A binder for this site on tRNA 2-thiouridine synthesizing protein A from Amorphus has to solve a problem of mixed chemistry. The helices and loops expose greasy side chains, which favor burial, close to acidic and basic ones, which are costly to shield from water without a polar partner. The binder here is a nanobody, and all its structures and binding outcomes are predictions from modelled interfaces, not measurements.

The target sequence: MLSTRDEDDKMSAGSPNGEETHLDLKGLKCPMPVLRLAKAIRSADEGARFRVEATDPMAKLDVAHFCNTKGHRLLESAEGEDGVLSFLVEAGGPTAEATD

The starting nanobody: QVQLVESGGGSVQAGGSLRLSCAASGNIFYDGAVGWFRQAPGKEREGVAALFAEIGIAYYADSVKGRFTVSLDNAKNTVYLQMNSLKPEDTALYYCAAWLDYDYATYLDFGPEAYWGQGTQVTVSA

Co-folded model of the target and the binder:
């Protein structure tokens, strides 16, 4: 039976480590950066973190709107000197959909 | 084969409103993109509005922002374009387009693989 695994719920909960999925979306025009982020989140567990890089200026507004509307957390948002936007997004899962 | 049918066009005085409809022959709007484009005689086709239902974001051309609203009725498999505060320069043949593959589309160009309707004429008198 089992080799059942006995981790995951203790997985690095509270660890500030780099368990981030990196999405290099530089060069893509809206709406593609958010569409690719949404696809990645759909197949991930709640709490999964995504580091997103994009160059289309609209991504700043689109990523923020997407997270707010679909219940994900936008933990970081920055713009580098070369115009590269960077976001850190944490998947909220079905029960974390935005509430009042 | 996807079929798109636009309706709701017509003539209206400047400042008036029209609502365009685009009915699809299948449930193609859930996972796809839908948009409205227009072409005036002698001009290039231009994007007007697009809705990407999966991410809940609509995009608008600057010339119509604040005046036009795109929306979707999933139960009727129909997308709408509400056009308010119409101006003579909004006169054009309006097309609905749908696209099921987002790999490189933008709201201004769905590419050659999009499905297009036949168009509905909108004429705005001064």
């Amino acid at each position: 039976m089992l080799s059942t695994r006995d981790e995951d719920d203790k997985m690095s909960a509270g660890s500030p480590n780099g368990e981030e999925t990196h999405l290099d979306l530089k060069g893509l025009k809206c709406p593609m950066p958010v569409l690719r982020l949404a696809k990645a989140i759909r197949s991930a567990d709640e709490g999964a973190r995504f580091r997103v890089e994009a160059t289309d200026p609209m991504a700043k507004l689109d990523v923020a709107h997407f997270c707010n509307t679909k219940g994900h957390r936008l933990l970081e948002s920055a713009e580098g000197e070369d115009g590269v936007l960077s976001f850190l997004v944490e998947a909220g899962g079905p029960t974390a959909e935005a509430t009042d | 084969q996807v079929q798109l049918v636009e309706s709701g066009g017509g003539s209206v005085q400047a400042g008036g409103s029209l609502r365009l409809s685009c009915a699809a022959s299948g449930n193609i709007f859930y996972d796809g993109a839908v948009g409205w484009f227009r072409q005036a005689p002698g001009k290039e086709r231009e994007g007007v509005a697009a809705l990407f239902a999966e991410i809940g974001i609509a995009y608008y051309a600057d010339s119509v922002k604040g005046r036009f609203t795109v929306s979707l009725d999933n139960a009727k498999n129909t997308v709408y374009l509400q056009m308010n505060s119409l101006k003579p320069e909004d006169t054009a043949l309006y097309y609905c387009a749908a696209w099921l593959d987002y790999d490189y589309a933008t709201y201004l160009d769905f590419g050659p693989e999009a499905y297009w309707g036949q168009g509905t004429q909108v004429t705005v008198s001064a």

Residues are numbered sequentially along each chain, without an antibody numbering scheme. Mutations are always in the binder, and each design is built on and compared with the template, the best design so far. The starting nanobody is the first template, and it has no reliably modelled position on the target.

What does F52→I/Y102→W do, trading an aromatic ring for a branched chain in CDR2 and enlarging a ring in CDR3?

Result: The design ranks worse. Neither it nor the template docks convincingly, so contacts cannot explain the difference.

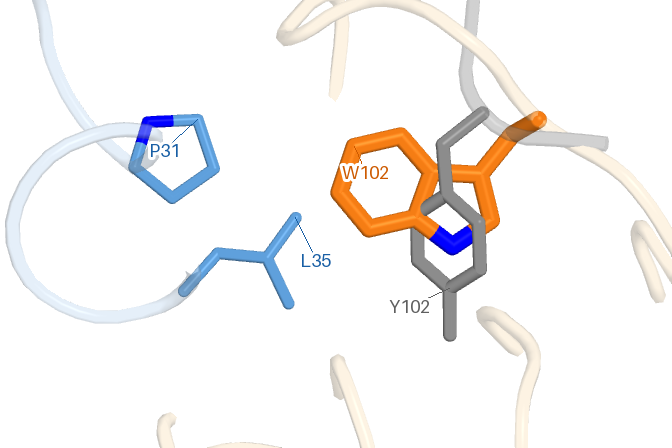
Y102→W near target P31 and L35, with the old binder laid onto the new pose, the old side chain gray, the new one orange and target residues blue. Only one of the repeated predictions is pictured each time, with dashes for its possible hydrogen bonds; the text counts only contacts that most of the models share.

How does F52→Y/W99→K/Y107→R/F110→L fare, changing one aromatic residue in CDR2 and three in CDR3?

Result: Predicted binding is stronger, and this becomes the template. A defined pose appears, with binder Y52 resting against target P31 and L35. Binder R107 forms a salt bridge with target D56 and lies against M58, a setting that suits arginine's charged tip and hydrocarbon stem. Binder K99 and L110 make no lasting contact. No single mutation can take the credit.

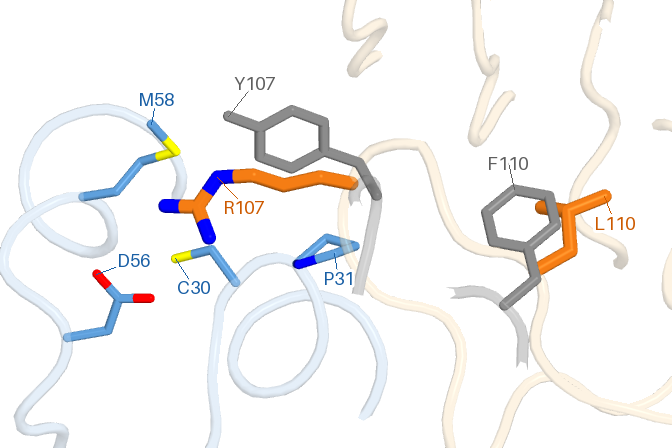
Y107→R and F110→L, with target C30, P31, D56 and M58.

What follows from D31→T in CDR1 together with Y52→H/E54→R/Y59→I in CDR2?

Result: The design ranks far worse, and its pose becomes uncertain. In the template, binder E54 pairs with target R42, so arginine here would set like charges together. Binder Y59 touches target P31 and M58 and hydrogen-bonds to D62, a bond isoleucine cannot make. Binder Y52 also loses its tyrosine ring, while D31 has no regular contact to lose. Several causes are plausible.

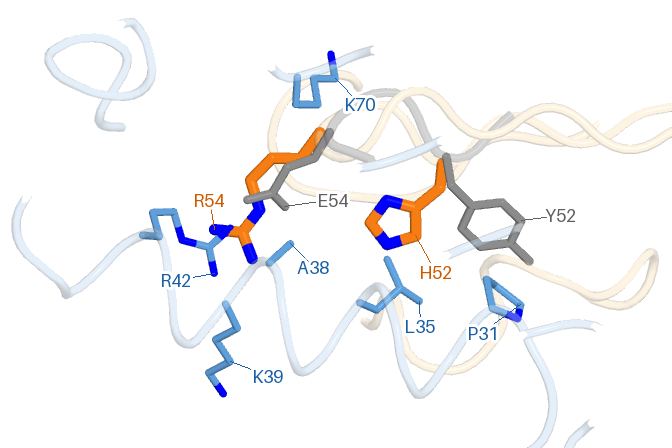
E54→R and Y52→H laid onto the template's pose, with target P31, L35 and R42.

How does the interface respond to G56→Y/I57→Y/Y59→V in CDR2 with D103→Y in CDR3?

Result: Predicted binding is much weaker, with no dependable pose. The template's G56 backbone hydrogen-bonds to target H65, and its I57 fits against target V34 and D62. Two new rings may crowd this stretch, while valine removes the hydroxyl of binder Y59. Binder D103 only grazes target M32 and R36.

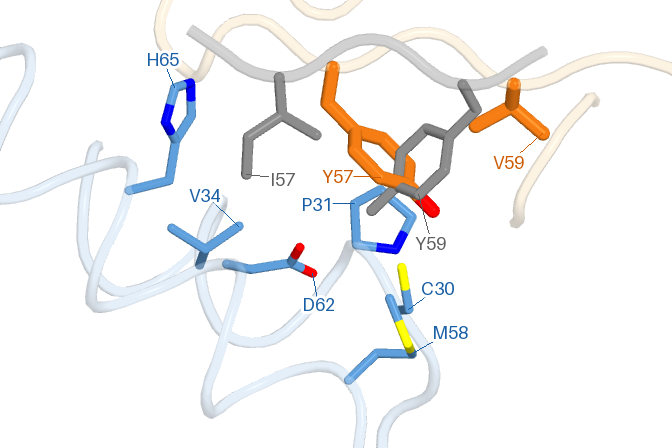
I57→Y and Y59→V, with target P31, V34, D62 and H65.

What happens with I55→Y/D103→I, which puts a ring in CDR2 and removes a charge from CDR3?

Result: The pair is expected to hurt badly, and the model no longer settles on a pose. The template's I55 nestles among target V34, L35 and F66, a hydrophobic patch where a longer, hydroxyl-tipped ring may fit poorly. This design alone cannot separate that from the change at binder position 103.

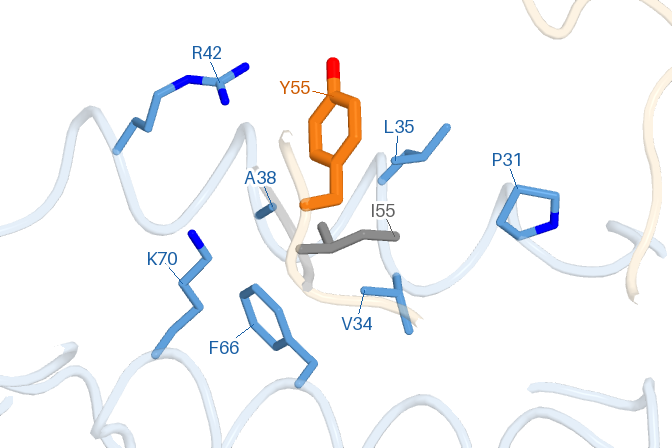
I55→Y, with target V34, L35 and F66.

And with a different CDR3 partner, in I55→Y/Y104→L?

Result: This too ranks far worse and lacks a clear pose. Binder Y104 has no persistent target contact in the template, so suspicion falls on I55→Y, the mutation both designs share.

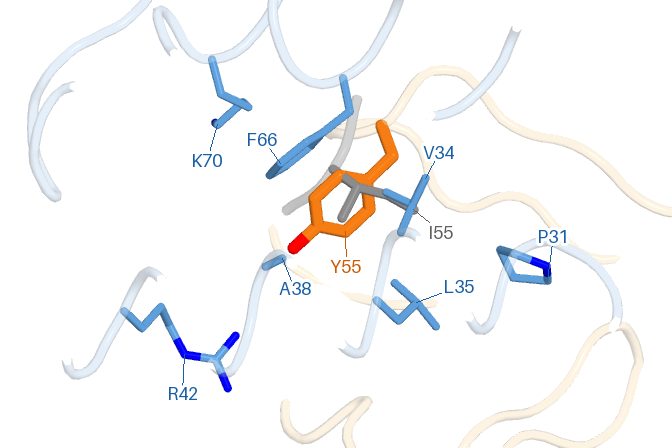
I55→Y beside target V34, L35, A38 and F66.

What is the effect of P112→G, which loosens the CDR3 backbone?

Result: Predicted binding is essentially unchanged, and the template stays. Neither residue engages the target, and proline's rigidity appears dispensable here.

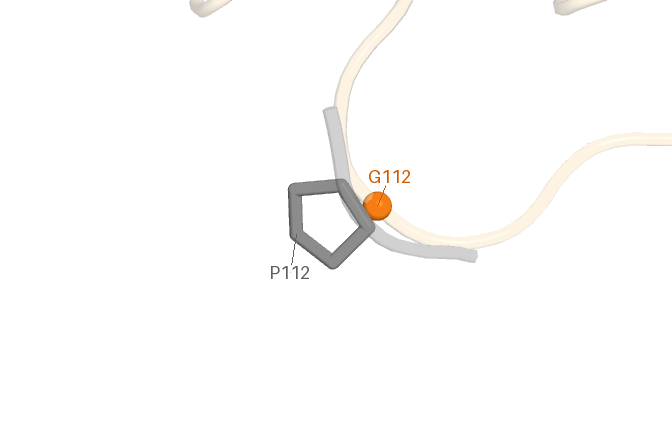
P112→G, with no target residue near enough to draw.

What does D103→I do by itself?

Result: The design ranks about level with the template and is not kept. The aspartate's faint contact with target M32 and R36 disappears at little apparent cost. That strengthens the case that I55→Y causes the drop when the two are combined.

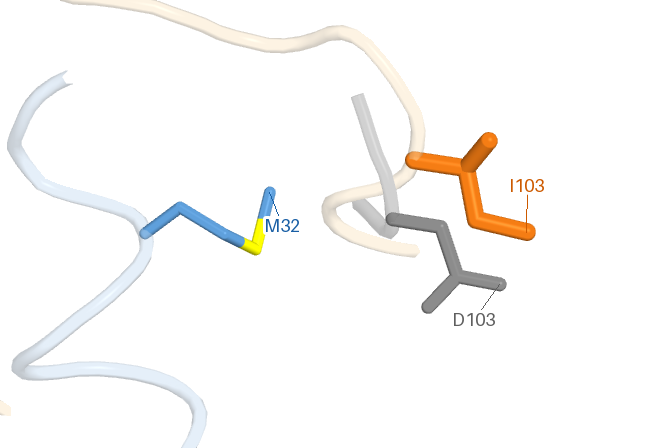
D103→I, with target M32.

How about D103→E/A114→V, two small enlargements in CDR3?

Result: The pair is computed to be favorable and joins the template. Binder E103 brushes target M32 and R36 just as aspartate does, and position 114 still has no regular contact. The contacts neither explain the gain nor show which mutation supplies it.

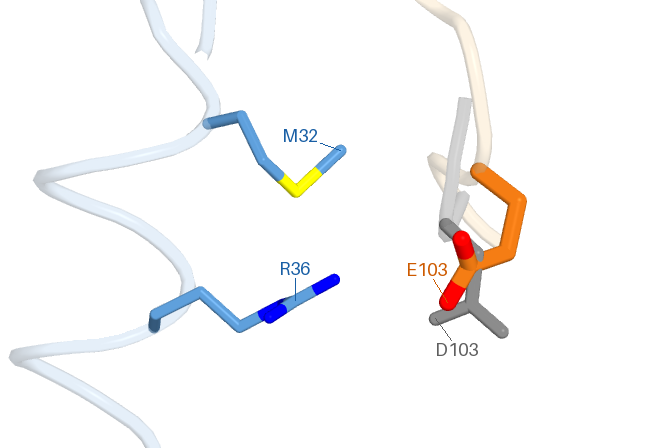
D103→E, with target M32 and R36.

What happens when R107→S shortens this CDR3 side chain and removes its charge?

Result: Predicted binding is far weaker. The arginine's salt bridge to target D56, its packing against M58 and its backbone hydrogen bond with C30 all go, leaving serine skimming C30 and P31. Binder Y59 and T106 also lose their packing on target D62 and K29, respectively. A new bond from the binder's A53 backbone to target K70 does not compensate. R107 appears to anchor the interface.

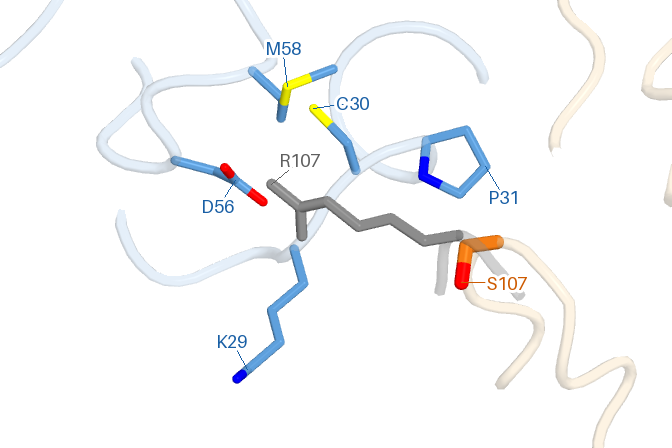
R107→S, with target C30, P31, D56 and M58.

What about serine at another CDR3 position, Y102→S?

Result: The mutation is computed to be roughly neutral, so tyrosine stays. The ring lies against target M32 and L35, while serine keeps only L35. The extra contact seems to add little.

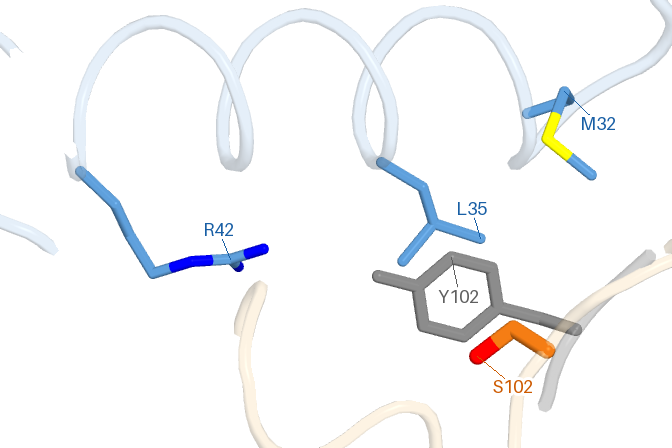
Y102→S, with target M32 and L35.

How does Y30→W/Y52→D/Y102→R/R107→S fare, with mutations in all three CDRs?

Result: It ranks far worse, with no trustworthy pose. R107→S, already costly alone, could account for that. Aspartate at binder position 52 would also put a charge against nonpolar target P31. The effects of altering binder Y30, lightly touching target K70 and E97, and Y102, against M32 and L35, cannot be separated out.

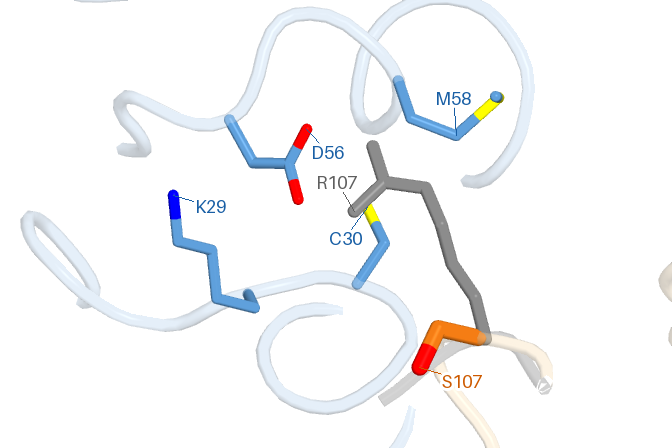
R107→S laid onto the template's pose, with target C30, D56 and M58.

What comes of smaller, uncharged side chains in Y52→N/Y59→N/Y102→V/R107→V?

Result: The set is computed to be strongly unfavorable, and the pose is unresolved. Valine cannot form the salt bridge to target D56. Asparagine can hydrogen-bond, but probably lacks the reach of binder Y59 toward target D62 and the broad face that Y52 and Y59 offer target P31.

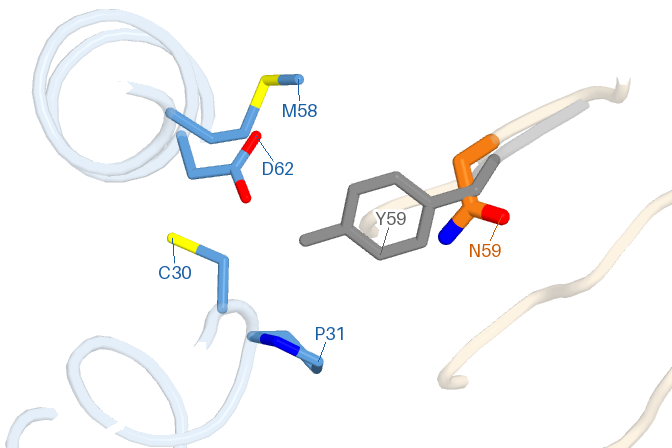
Y59→N laid onto the template's pose, with target C30, P31, M58 and D62.

What does Y52→H do alone, exchanging one CDR2 ring for another?

Result: Predicted binding is much weaker, and the docking becomes unreliable. Tyrosine sits against target P31, and proline rings pack well on aromatic faces. Histidine is smaller and more polar, which may make it a poor substitute despite being aromatic.

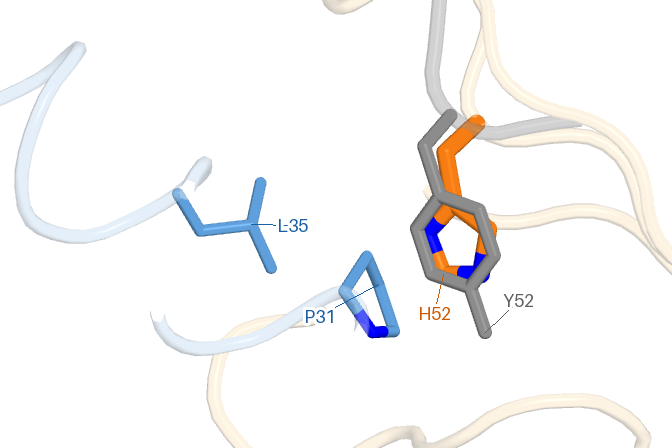
Y52→H, with target P31 and L35.

What is the effect of A105→V, which adds two methyl groups in CDR3?

Result: The design ranks far better and becomes the template. Alanine only grazes target P31 and M32, whereas valine packs against P31. Closer nonpolar coverage of the proline likely explains the gain, which comes even though binder T106 loses its contact with target K29.

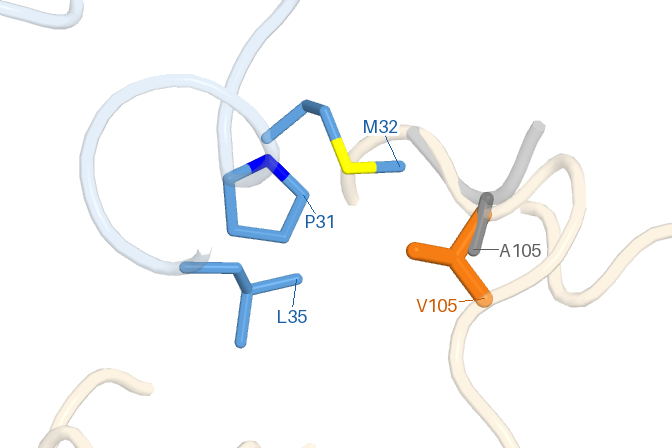
A105→V, with target P31, M32 and L35.

How does G56→W fare, adding a large ring to CDR2?

Result: It is expected to hurt considerably. The backbone hydrogen bond to target H65 survives and tryptophan adds packing on target T69, so the contacts do not explain the loss. The loop may need glycine's small size or backbone freedom.

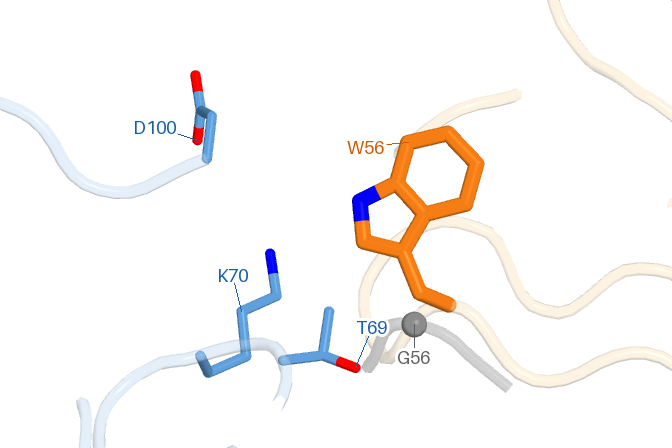
G56→W, with target T69, K70 and D100.

What about G56→D/I57→K/Y59→W in CDR2 with R107→N in CDR3?

Result: Predicted binding is far weaker, and no firm pose remains. Besides replacing the glycine, the design puts a charge where binder I57 meets target V34. It also removes the Y59 hydroxyl that bonds to target D62 and the R107 charge that pairs with target D56. Any of these could contribute.

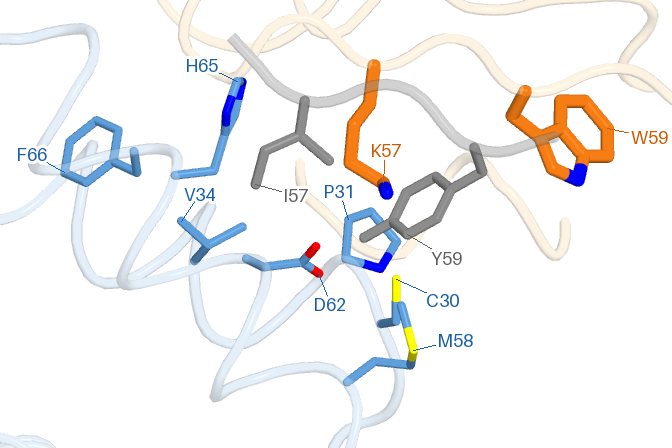
I57→K and Y59→W, with target P31, V34, D62 and H65.

What happens when Y104→G removes a CDR3 side chain entirely?

Result: The design ranks better and is carried forward. Neither residue makes a sustained target contact, so any explanation is indirect. Glycine may help the loop position its neighbor V105.

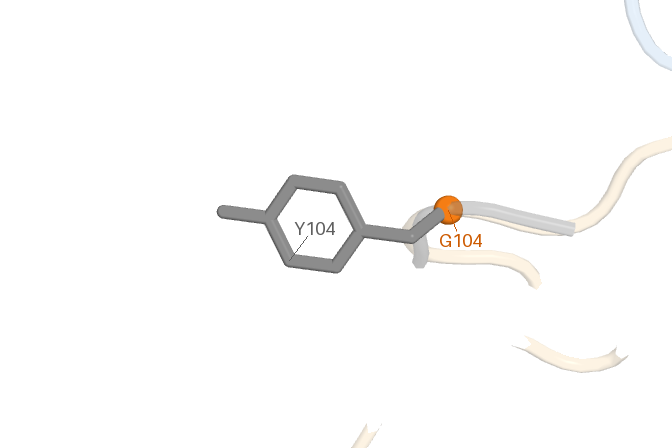
Y104→G, with no target residue within drawing range.

That design is the best overall, carrying F52→Y/W99→K/D103→E/Y104→G/A105→V/Y107→R/F110→L/A114→V. It ranks far better than the start and has a confidently predicted interface.

Its sequence: QVQLVESGGGSVQAGGSLRLSCAASGNIFYDGAVGWFRQAPGKEREGVAALYAEIGIAYYADSVKGRFTVSLDNAKNTVYLQMNSLKPEDTALYYCAAKLDYEGVTRLDLGPEVYWGQGTQVTVSA

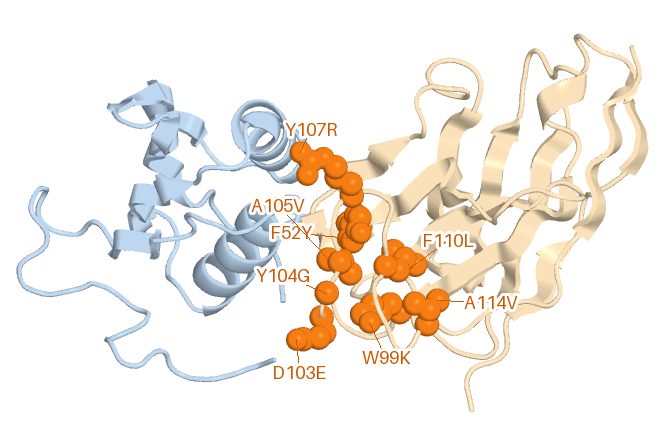
The final complex, with the target pale blue, the binder pale orange and side chains that differ from the start as orange spheres.

The predictions favor a binder that covers this target's nonpolar surface snugly and answers the charges around it. Target P31 is best met by tyrosines at binder positions 52 and 59 and valine at 105. Isoleucine at 55 suits the patch of target V34, L35 and F66, with isoleucine at 57 against V34 and D62. Arginine at 107 pairs with target D56, lies along M58 and bonds through its backbone to C30. Binder E54 pairs with target R42, Y59 hydrogen-bonds to D62, and Y30 and the A53 backbone bond to K70, while glycine at 56 offers its backbone to H65.

The clearest things to avoid are histidine at binder position 52, a short neutral residue at 107, and bulky rings at 56 and probably 55. The preferences at 54, 57 and 59 are less certain, since those positions change only alongside others. Binder positions 102, 103 and 112 tolerate the single substitutions tried, and the predicted gain from glycine at 104 suggests that loop residues can matter without touching the target.